The target was large ribosomal subunit protein uL24 from Pseudothermotoga lettingae.

Target sequence: MRVKKDDLVEVISGKDKGKRGKVLKVLPRENKVVIQGVNIVKRHQRPIPQLREGGIIEREAPIYASKVMLVCPNCDKPTRVGMRFLDDGAKVRFCKKCGEIVDKA

Starting antibody Fv, with heavy (HC) and light (LC) chains each numbered sequentially: VH: QVQLVQSGAEVKKPGASVKVSCKGSGYNFKATFMHWVRQAPGQRLEWIGEIVPLYRTTKYNQKFKGRVTLTVDISASTAYMELSSLRSEDTAVYYCARGLLTKDGQMLLNIWGQGTLVTVSS VL: DVVMTQSPLSLPVTPGEPASISCRSSQSLVDSDGNSYLNWYLQKPGQSPQLLIYGGSNRFSGVPDRFSGSGSGTDFTLKISRVEAEDVGVYYCMQDLQSPYTFGQGTKVEIK

Structure prediction before any mutation:
């Protein structure tokens, strides 16, 4: 998966097209991601100490990673992400539009 | 505007060391590559090495292995090249150059410093 | 190391005429996905090098369209369709396929 937790992404297809949000979780085996404020669904919450009766809550559901692109922190555009290996075995992700590294150290 | 400004010319004796600075401005210094290239009088350009400021990972031309050290000061947006055990054949103009990757992985040296003349003479 | 060989090394030109510079590498500069790793730089008198062409044929931003690059494998060509006075200087090819990155000898283009 080219996107990671805490990346800013933009939805490029489907009902949430154009929305931006932070990646909350990556599900590599399913090729899906959970994005803050994207693909909101209703769920029945079982009772817990903080919510004794339970109820209906709204939560982000997974969407296919193919429906999102990383938003480059430098050029602020949805972009594909390239990969380059460094001599110490580290792998950098870079913006294919502006060429800057998009990783955080 | 994006620019790289290098330290001034230096005169050194054989066996000494030199440290050239390169200050970047107008771009995200840590998120790009910094390269060093030299040009001896009447000679072709010669690649010395690269550093990735974000990771401080370096790669050197083996010709200079053991004599060259590339470092950075991210808070000052400045890269340094130190060359030790200087010889007369190290007399050259030394350039820093910012590198950006293309979508296909080519390394573009698209912004260059003005160059620093290092003269090694007895 | 990949050896880069330019021809000619000196190229006197008349303004308005075309110019052509050849660069040959000691091994292929094309990777398994078909991308070329050959760049062209111009060093004008008293100046630092400037990028003209990357990936064999792609003009860098702001480079006039009279400059074009072509070729593949080990043979690459830079063409200037109509030389202008500001185009004088030394042209270098450079490979970025593998370390160390290496440059050609340079081709000095000057007005005759």
């Amino acid at each position: 998966m080219r996107v990671k937790k805490d990346d800013l992404v933009e939805v490029i297809s489907g009902k949430d097209k154009g929305k931006r949000g932070k990646v909350l979780k990556v599900l590599p085996r399913e090729n899906k991601v959970v994005i803050q404020g994207v693909n909101i669904v209703k769920r029945h919450q079982r009772p817990i100490p903080q919510l004794r009766e339970g109820g209906i809550i709204e939560r982000e559901a997974p969407i296919y990673a193919s429906k999102v692109m990383l938003v480059c922190p430098n050029c602020d555009k949805p972009t594909r992400v390239g990969m380059r290996f460094l001599d110490d075995g580290a792998k950098v992700r870079f913006c294919k539009k502006c060429g800057e590294i998009v990783d955080k150290a | 505007q994006v620019q790289l400004v290098q330290s001034g010319a230096e005169v050194k004796k054989p066996g000494a060391s030199v440290k050239v600075s390169c200050k970047g401005s107008g771009y995200n210094f840590k998120a790009t590559f910094m390269h060093w290239v030299r040009q001896a009088p009447g000679q072709r350009l010669e690649w010395i090495g690269e550093i990735v400021p974000l990771y401080r990972t370096t790669k050197y031309n083996q010709k200079f292995k053991g004599r060259v050290t590339l470092t950075v000061d991210i808070s000052a947006s400045t890269a340094y090249m130190e060359l030790s055990s200087l010889r007369s054949e190290d007399t050259a103009v030394y350039y820093c150059a910012r590198g950006l990757l293309t979508k296909d992985g080519q390394m573009l040296l698209n912004i260059w410093g003005q160059g620093t003349l290092v003269t090694v003479s007895s | 190391d990949v050896v880069m060989t330019q021809s000619p090394l000196s190229l006197p030109v008349t303004p308005g005429e075309p110019a052509s510079i050849s660069c040959r590498s000691s091994q292929s500069l094309v990777d398994s996905d078909g991308n070329s790793y050959l760049n062209w730089y111009l060093q004008k008198p008293g100046q630092s090098p400037q990028l003209l062409i990357y990936g064999g044929s792609n003009r860098f931003s702001g480079v006039p369209d009279r400059f074009s690059g072509s070729g593949s494998g080990t043979d690459f060509t830079l063409k200037i369709s109509r030389v202008e006075a500001e185009d004088v200087g030394v042209y270098y090819c450079m490979q970025d396929l593998q370390s160390p990155y290496t440059f050609g000898q340079g081709t000095k283009v000057e007005i005759k």

All structures and binding effects were predicted in silico, and none was measured.

In the first trial, with HC Asn28His, predicted binding weakened sharply. In the starting design, this CDR-H1 asparagine only grazed target Glu100, and so slight a contact did not explain why the histidine variant could not be placed reliably on the target. The starting design remained the template, meaning the best design so far, on which each new swap was made.

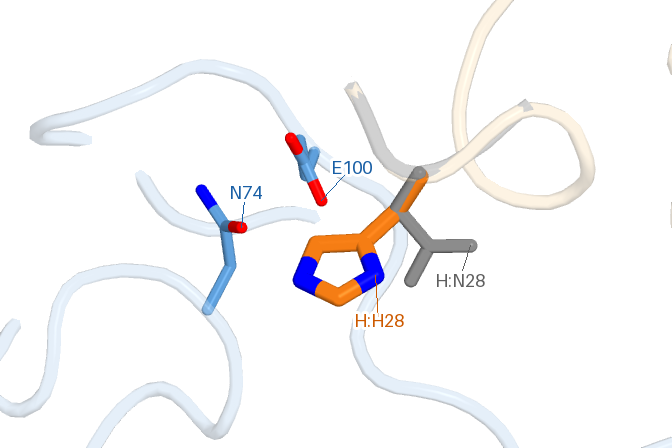
HC Asn28His laid onto the template's pose near target Asn74 and Glu100, with the old side chain gray, the new one orange and target residues blue. Here and below, any dashes link polar atoms that lie close in one sampled model; the text follows the consensus of the predictions, so the two can differ.

Grafting HC Phe33Thr onto the template greatly loosened its modelled grip on the target. The CDR-H1 phenylalanine had rested against Arg84, on a target strand, whereas the variant had no well-defined binding mode. An aromatic ring offers arginine a broad face for stacking, which a small polar threonine probably could not replace. The swap was dropped.

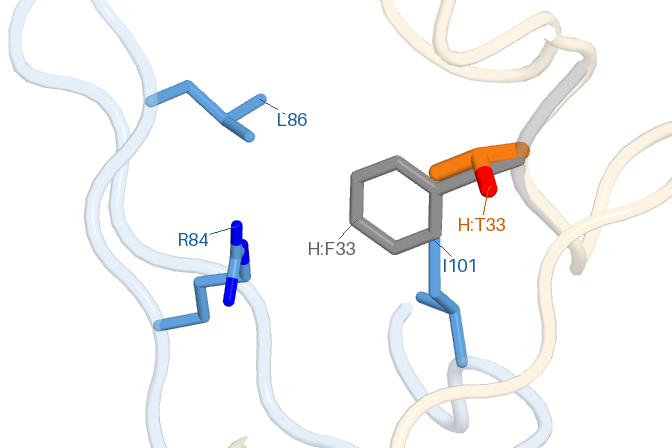
HC Phe33Thr laid onto the template's pose beside target Arg84, Leu86 and Ile101.

For HC Ala31Ser, the model expected binding to hold. The backbone of this CDR-H1 residue formed a hydrogen bond with the backbone of target Ile101 both before and after the swap. Serine added packing against target Glu100 and Ile101, but without a clear benefit, so the template kept alanine.

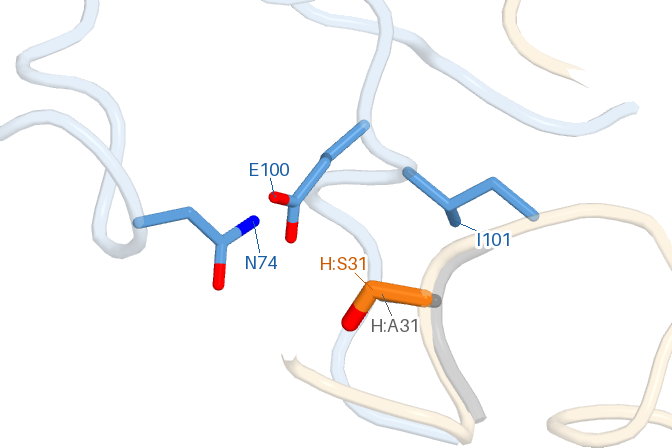
HC Ala31Ser with target Asn74, Glu100 and Ile101.

HC Leu100Arg gave essentially no change in predicted binding. The CDR-H3 leucine had lain against Gly99 in a target loop, while arginine made a hydrogen bond to the backbone of neighboring Cys98. The polar contact may have roughly compensated for the lost packing, and the template was left as it was.

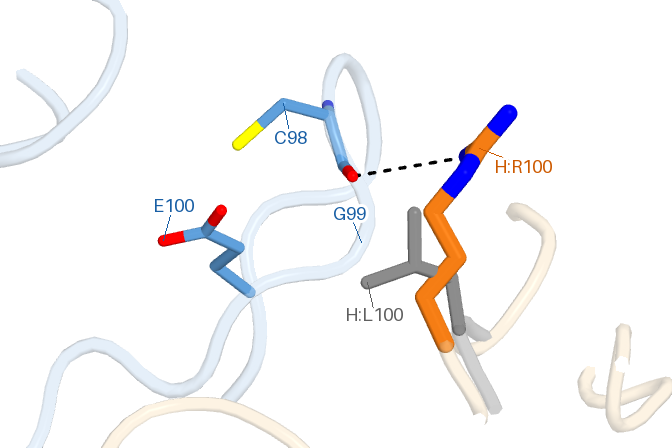
HC Leu100Arg with target Cys98, Gly99 and Glu100.

With HC Thr57Arg, computed binding became far weaker. In CDR-H2, threonine had touched target Leu86 and Asp88 and donated a hydrogen bond to the latter. Although arginine can pair with aspartate, no dependable complex emerged, suggesting that a short hydroxyl-bearing side chain fitted here better than a long charged one. Threonine stayed.

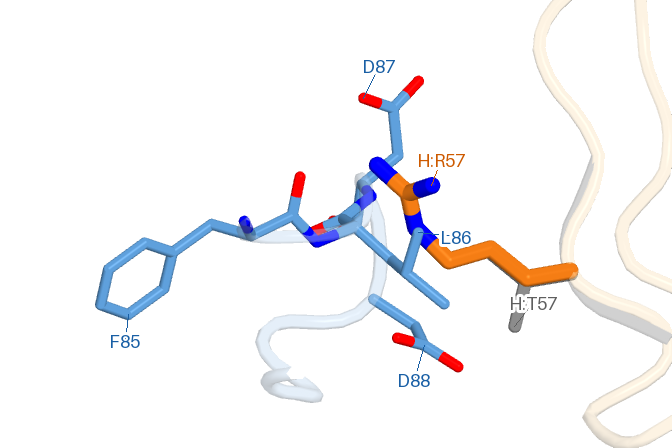
HC Thr57Arg overlaid on the template's pose near target Leu86, Asp87 and Asp88.

Introducing HC Phe33Val severely loosened the template's predicted hold. Valine was hydrophobic, like the ring that had covered target Arg84, yet the variant's position on the target was uncertain. A short, branched side chain probably lacked the necessary reach and flat surface, and the swap was discarded.

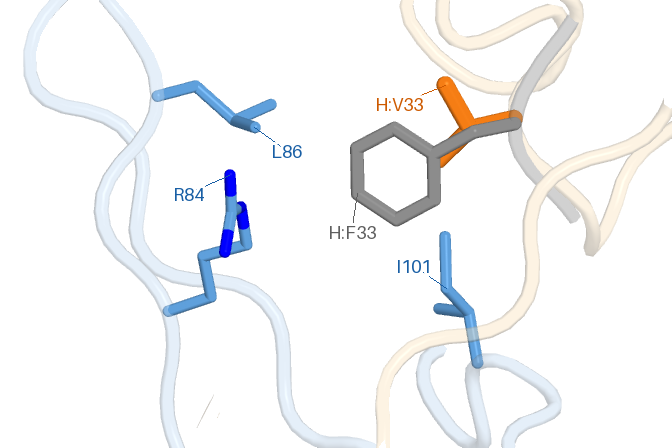
HC Phe33Val overlaid on the template's pose with target Arg84, Leu86 and Ile101.

For HC Phe33Leu, the model expected binding to fall steeply. Leucine came closer to phenylalanine in size, but it too yielded no reliable complex. Together with the threonine and valine variants, this suggested that the contact with target Arg84 depended on the aromatic ring more than on hydrophobicity alone. Phenylalanine was retained.

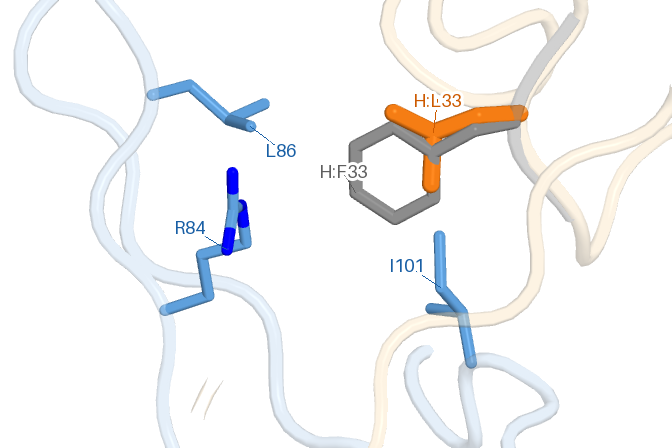
HC Phe33Leu laid onto the template's pose next to target Arg84, Leu86 and Ile101.

HC Thr102Ser made a better predicted binder and was carried into the template. Both side chains merely brushed target Phe94 from CDR-H3, so their own contacts did not explain the gain. Nearby, HC Leu100 gained packing against target Glu100, perhaps because removing a methyl group let the loop settle differently.

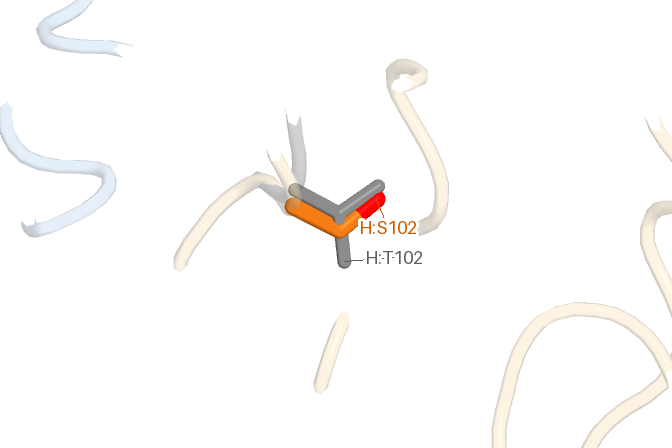
HC Thr102Ser, with no target residue close enough to be drawn.

With HC Ala31Asp and HC Leu54Glu together, predicted binding weakened drastically. The alanine had made the backbone bond to target Ile101, and the CDR-H2 leucine had leaned on target Asp103 and Ala105. The variant could not be positioned with confidence. New carboxylates near target Glu100 and Asp103 may have been repelled, although neither swap could be blamed individually. Both were dropped.

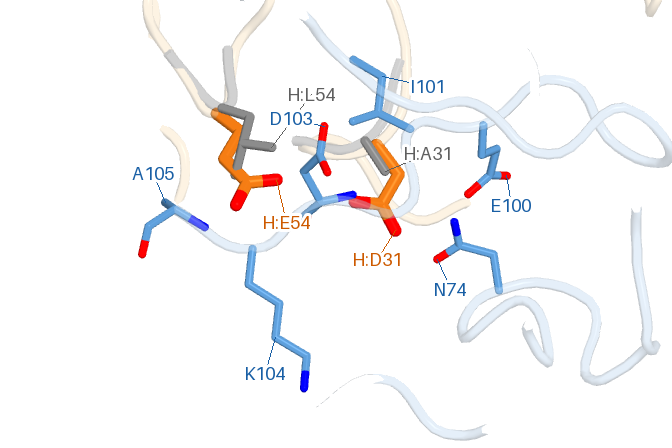
HC Ala31Asp and HC Leu54Glu laid onto the template's pose near target Glu100, Ile101, Asp103 and Ala105.

Grafting HC Phe33Met and HC Ser102Asp onto the template left its modelled grip far looser. Methionine removed the ring from beside target Arg84, while aspartate put a charge where serine had skimmed target Phe94, and no trustworthy arrangement resulted. This agreed with the earlier losses at HC position 33, but the aspartate might also have contributed. Neither was kept.

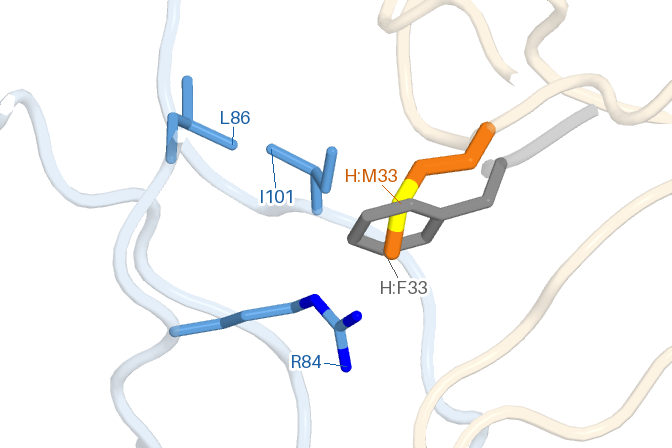
HC Phe33Met with target Arg84, Leu86 and Ile101.

For HC Leu54Asp with HC Tyr55Trp, binding was expected to drop sharply. In the template, these CDR-H2 neighbors covered adjacent parts of the target, leucine meeting Asp103 and Ala105 and tyrosine meeting Leu86 and Val92. The variant's contacts could not be assigned reliably. Repulsion from target Asp103, crowding by the larger indole ring, or both were plausible causes, and the pair was set aside.

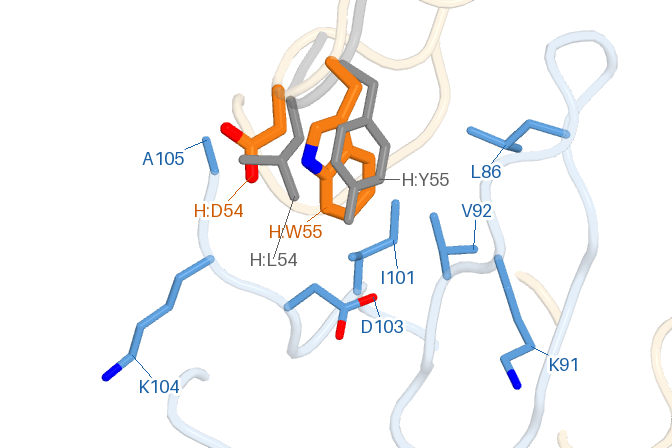
HC Leu54Asp and HC Tyr55Trp overlaid on the template's pose near target Leu86, Val92, Asp103 and Ala105.

HC Lys103Arg brought no appreciable change in computed binding. Either CDR-H3 side chain lay along target Lys96, and arginine also came near the like charge of target Arg80. The conservative swap apparently preserved the packing without adding anything useful, so lysine remained.

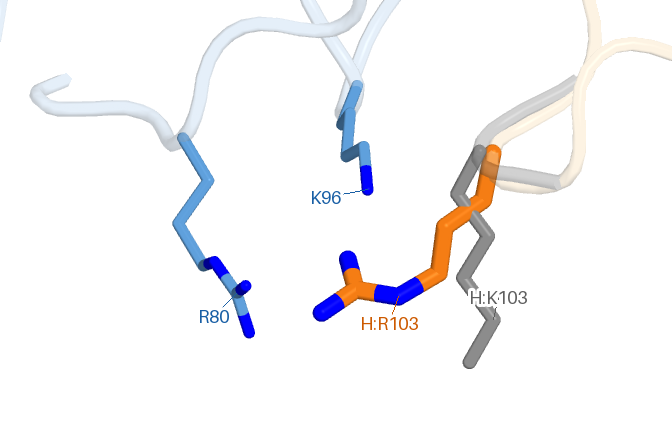
HC Lys103Arg with target Arg80 and Lys96.

With HC Ala31Ser and HC Leu100Ile, predicted binding improved, and both swaps entered the template. Serine kept the backbone bond to target Ile101 and added a hydrogen bond to target Glu100, whose carboxylate was a natural partner for a hydroxyl. Isoleucine stayed against target Gly99 but gave up leucine's contact with Glu100. The new bond may have helped, but serine alone had been neutral on an earlier template and isoleucine was not tested alone, so the gain could be assigned only to the pair.

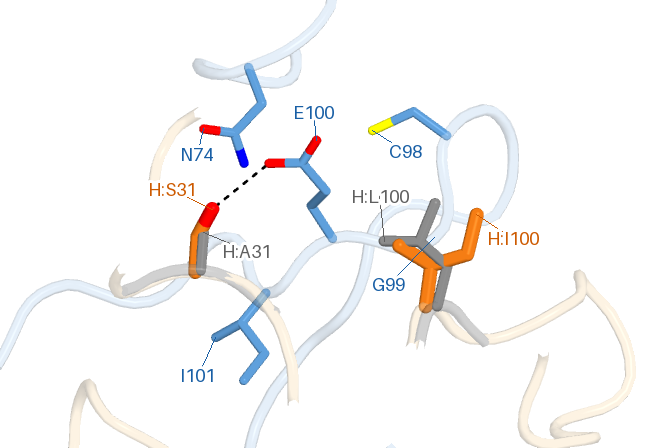
HC Ala31Ser and HC Leu100Ile with target Gly99, Glu100 and Ile101.

Adding HC Ser31Trp and HC Phe33Ile greatly weakened the template's predicted grip. Tryptophan replaced the hydroxyl bonded to target Glu100 with a bulky ring, and isoleucine displaced the phenylalanine that by then touched both Arg84 and Ile101 of the target. The model found no convincing complex. Either change could have been responsible, and neither was carried forward.

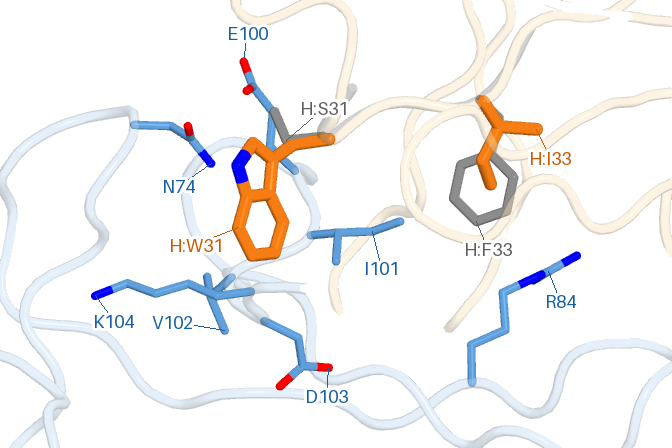
HC Ser31Trp and HC Phe33Ile laid onto the template's pose near target Arg84, Glu100 and Ile101.

HC Lys30Thr produced a better binder in the model and joined the template. The CDR-H1 lysine had made no consistent target contact, and threonine only just reached target Ile101. Elsewhere, HC Leu54 gained packing against target Lys104, while HC Asn28 lost a hydrogen bond to target Asn74 and HC Tyr55 lost its packing against target Leu86. These mixed changes suggested a small shift in fit but did not clearly account for the improvement.

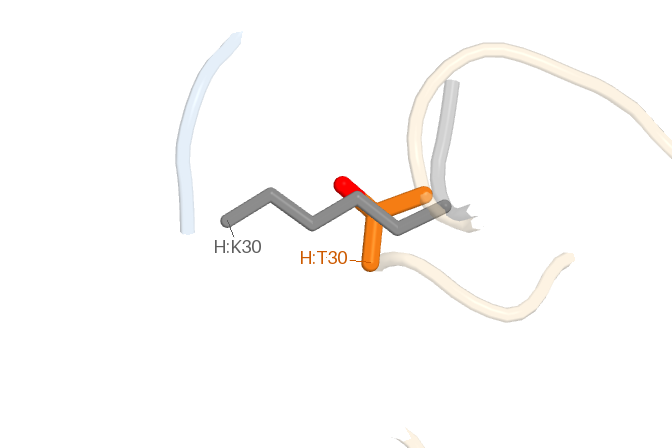
HC Lys30Thr, with no target residue near enough to be shown.

With HC Ile100Tyr, predicted binding weakened. Tyrosine preserved isoleucine's contact with target Gly99 and extended to Cys98, so touching more of the target was no guarantee of a gain. Since leucine, isoleucine and the long but flexible arginine had all been accommodated, the rigid ring may have fitted poorly against this loop. Isoleucine was kept.

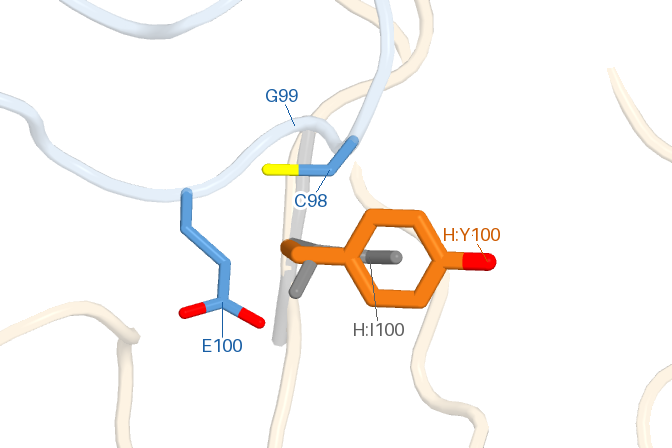
HC Ile100Tyr with target Cys98, Gly99 and Glu100.

Grafting HC Ser31Tyr onto the template loosened its computed hold on the target. Tyrosine retained the backbone bond to target Ile101 and pressed against that residue, but serine's hydrogen bond and packing with target Glu100 disappeared. HC Leu54 also lost contact with target Lys104, while HC Tyr55 regained target Leu86. Because alanine had been tolerated without a side-chain hydrogen bond, tyrosine's bulk probably contributed to the loss. Serine stayed.

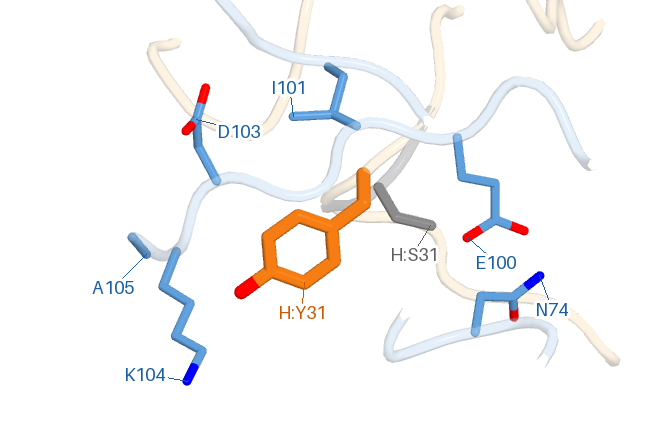
HC Ser31Tyr with target Glu100, Ile101 and Lys104.

The best design overall carried HC Lys30Thr, Ala31Ser, Leu100Ile and Thr102Ser. It was predicted to bind far better than the starting design, and its interface was modelled with confidence.

Final sequences: VH: QVQLVQSGAEVKKPGASVKVSCKGSGYNFTSTFMHWVRQAPGQRLEWIGEIVPLYRTTKYNQKFKGRVTLTVDISASTAYMELSSLRSEDTAVYYCARGILSKDGQMLLNIWGQGTLVTVSS VL: DVVMTQSPLSLPVTPGEPASISCRSSQSLVDSDGNSYLNWYLQKPGQSPQLLIYGGSNRFSGVPDRFSGSGSGTDFTLKISRVEAEDVGVYYCMQDLQSPYTFGQGTKVEIK

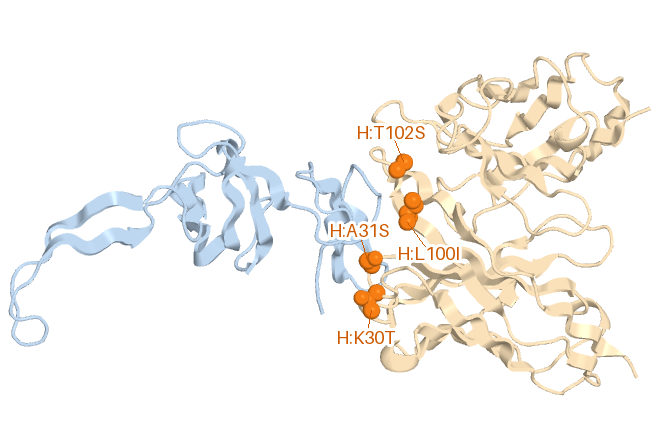
The whole final complex, with the target pale blue, the binder pale orange and side chains that differ from the start as orange spheres.

Taken together, the predictions favored a binder that surrounded target Arg84, with HC Phe33 and HC Leu101 packed against it and hydrogen bonds supplied by the HC Gly105 backbone and LC Tyr101. Along the target loop from Gly99 to Ile101, they favored a small residue at HC position 31 and an aliphatic one at HC position 100, best as serine paired with isoleucine. Backbone hydrogen bonds from HC Ser31 to target Ile101 and from HC Leu101 to target Gly99 fastened this loop. In CDR-H2, the preferred design kept hydrophobic HC Leu54 against target Asp103 to Ala105, HC Tyr55 against target Val92, and short, polar HC Thr57 bonded to target Asp88.

At the margins, the predictions favored HC Thr30, Ser102 and Asn28 despite their sparse contacts, and accepted either lysine or arginine at HC position 103. They disfavored every non-aromatic replacement tried at HC position 33, as well as histidine at 28, arginine at 57 and tyrosine at 31 or 100. Acidic residues at HC positions 31, 54 and 102 and tryptophan at 31 or 55 also appeared best avoided, although that evidence came only from paired swaps.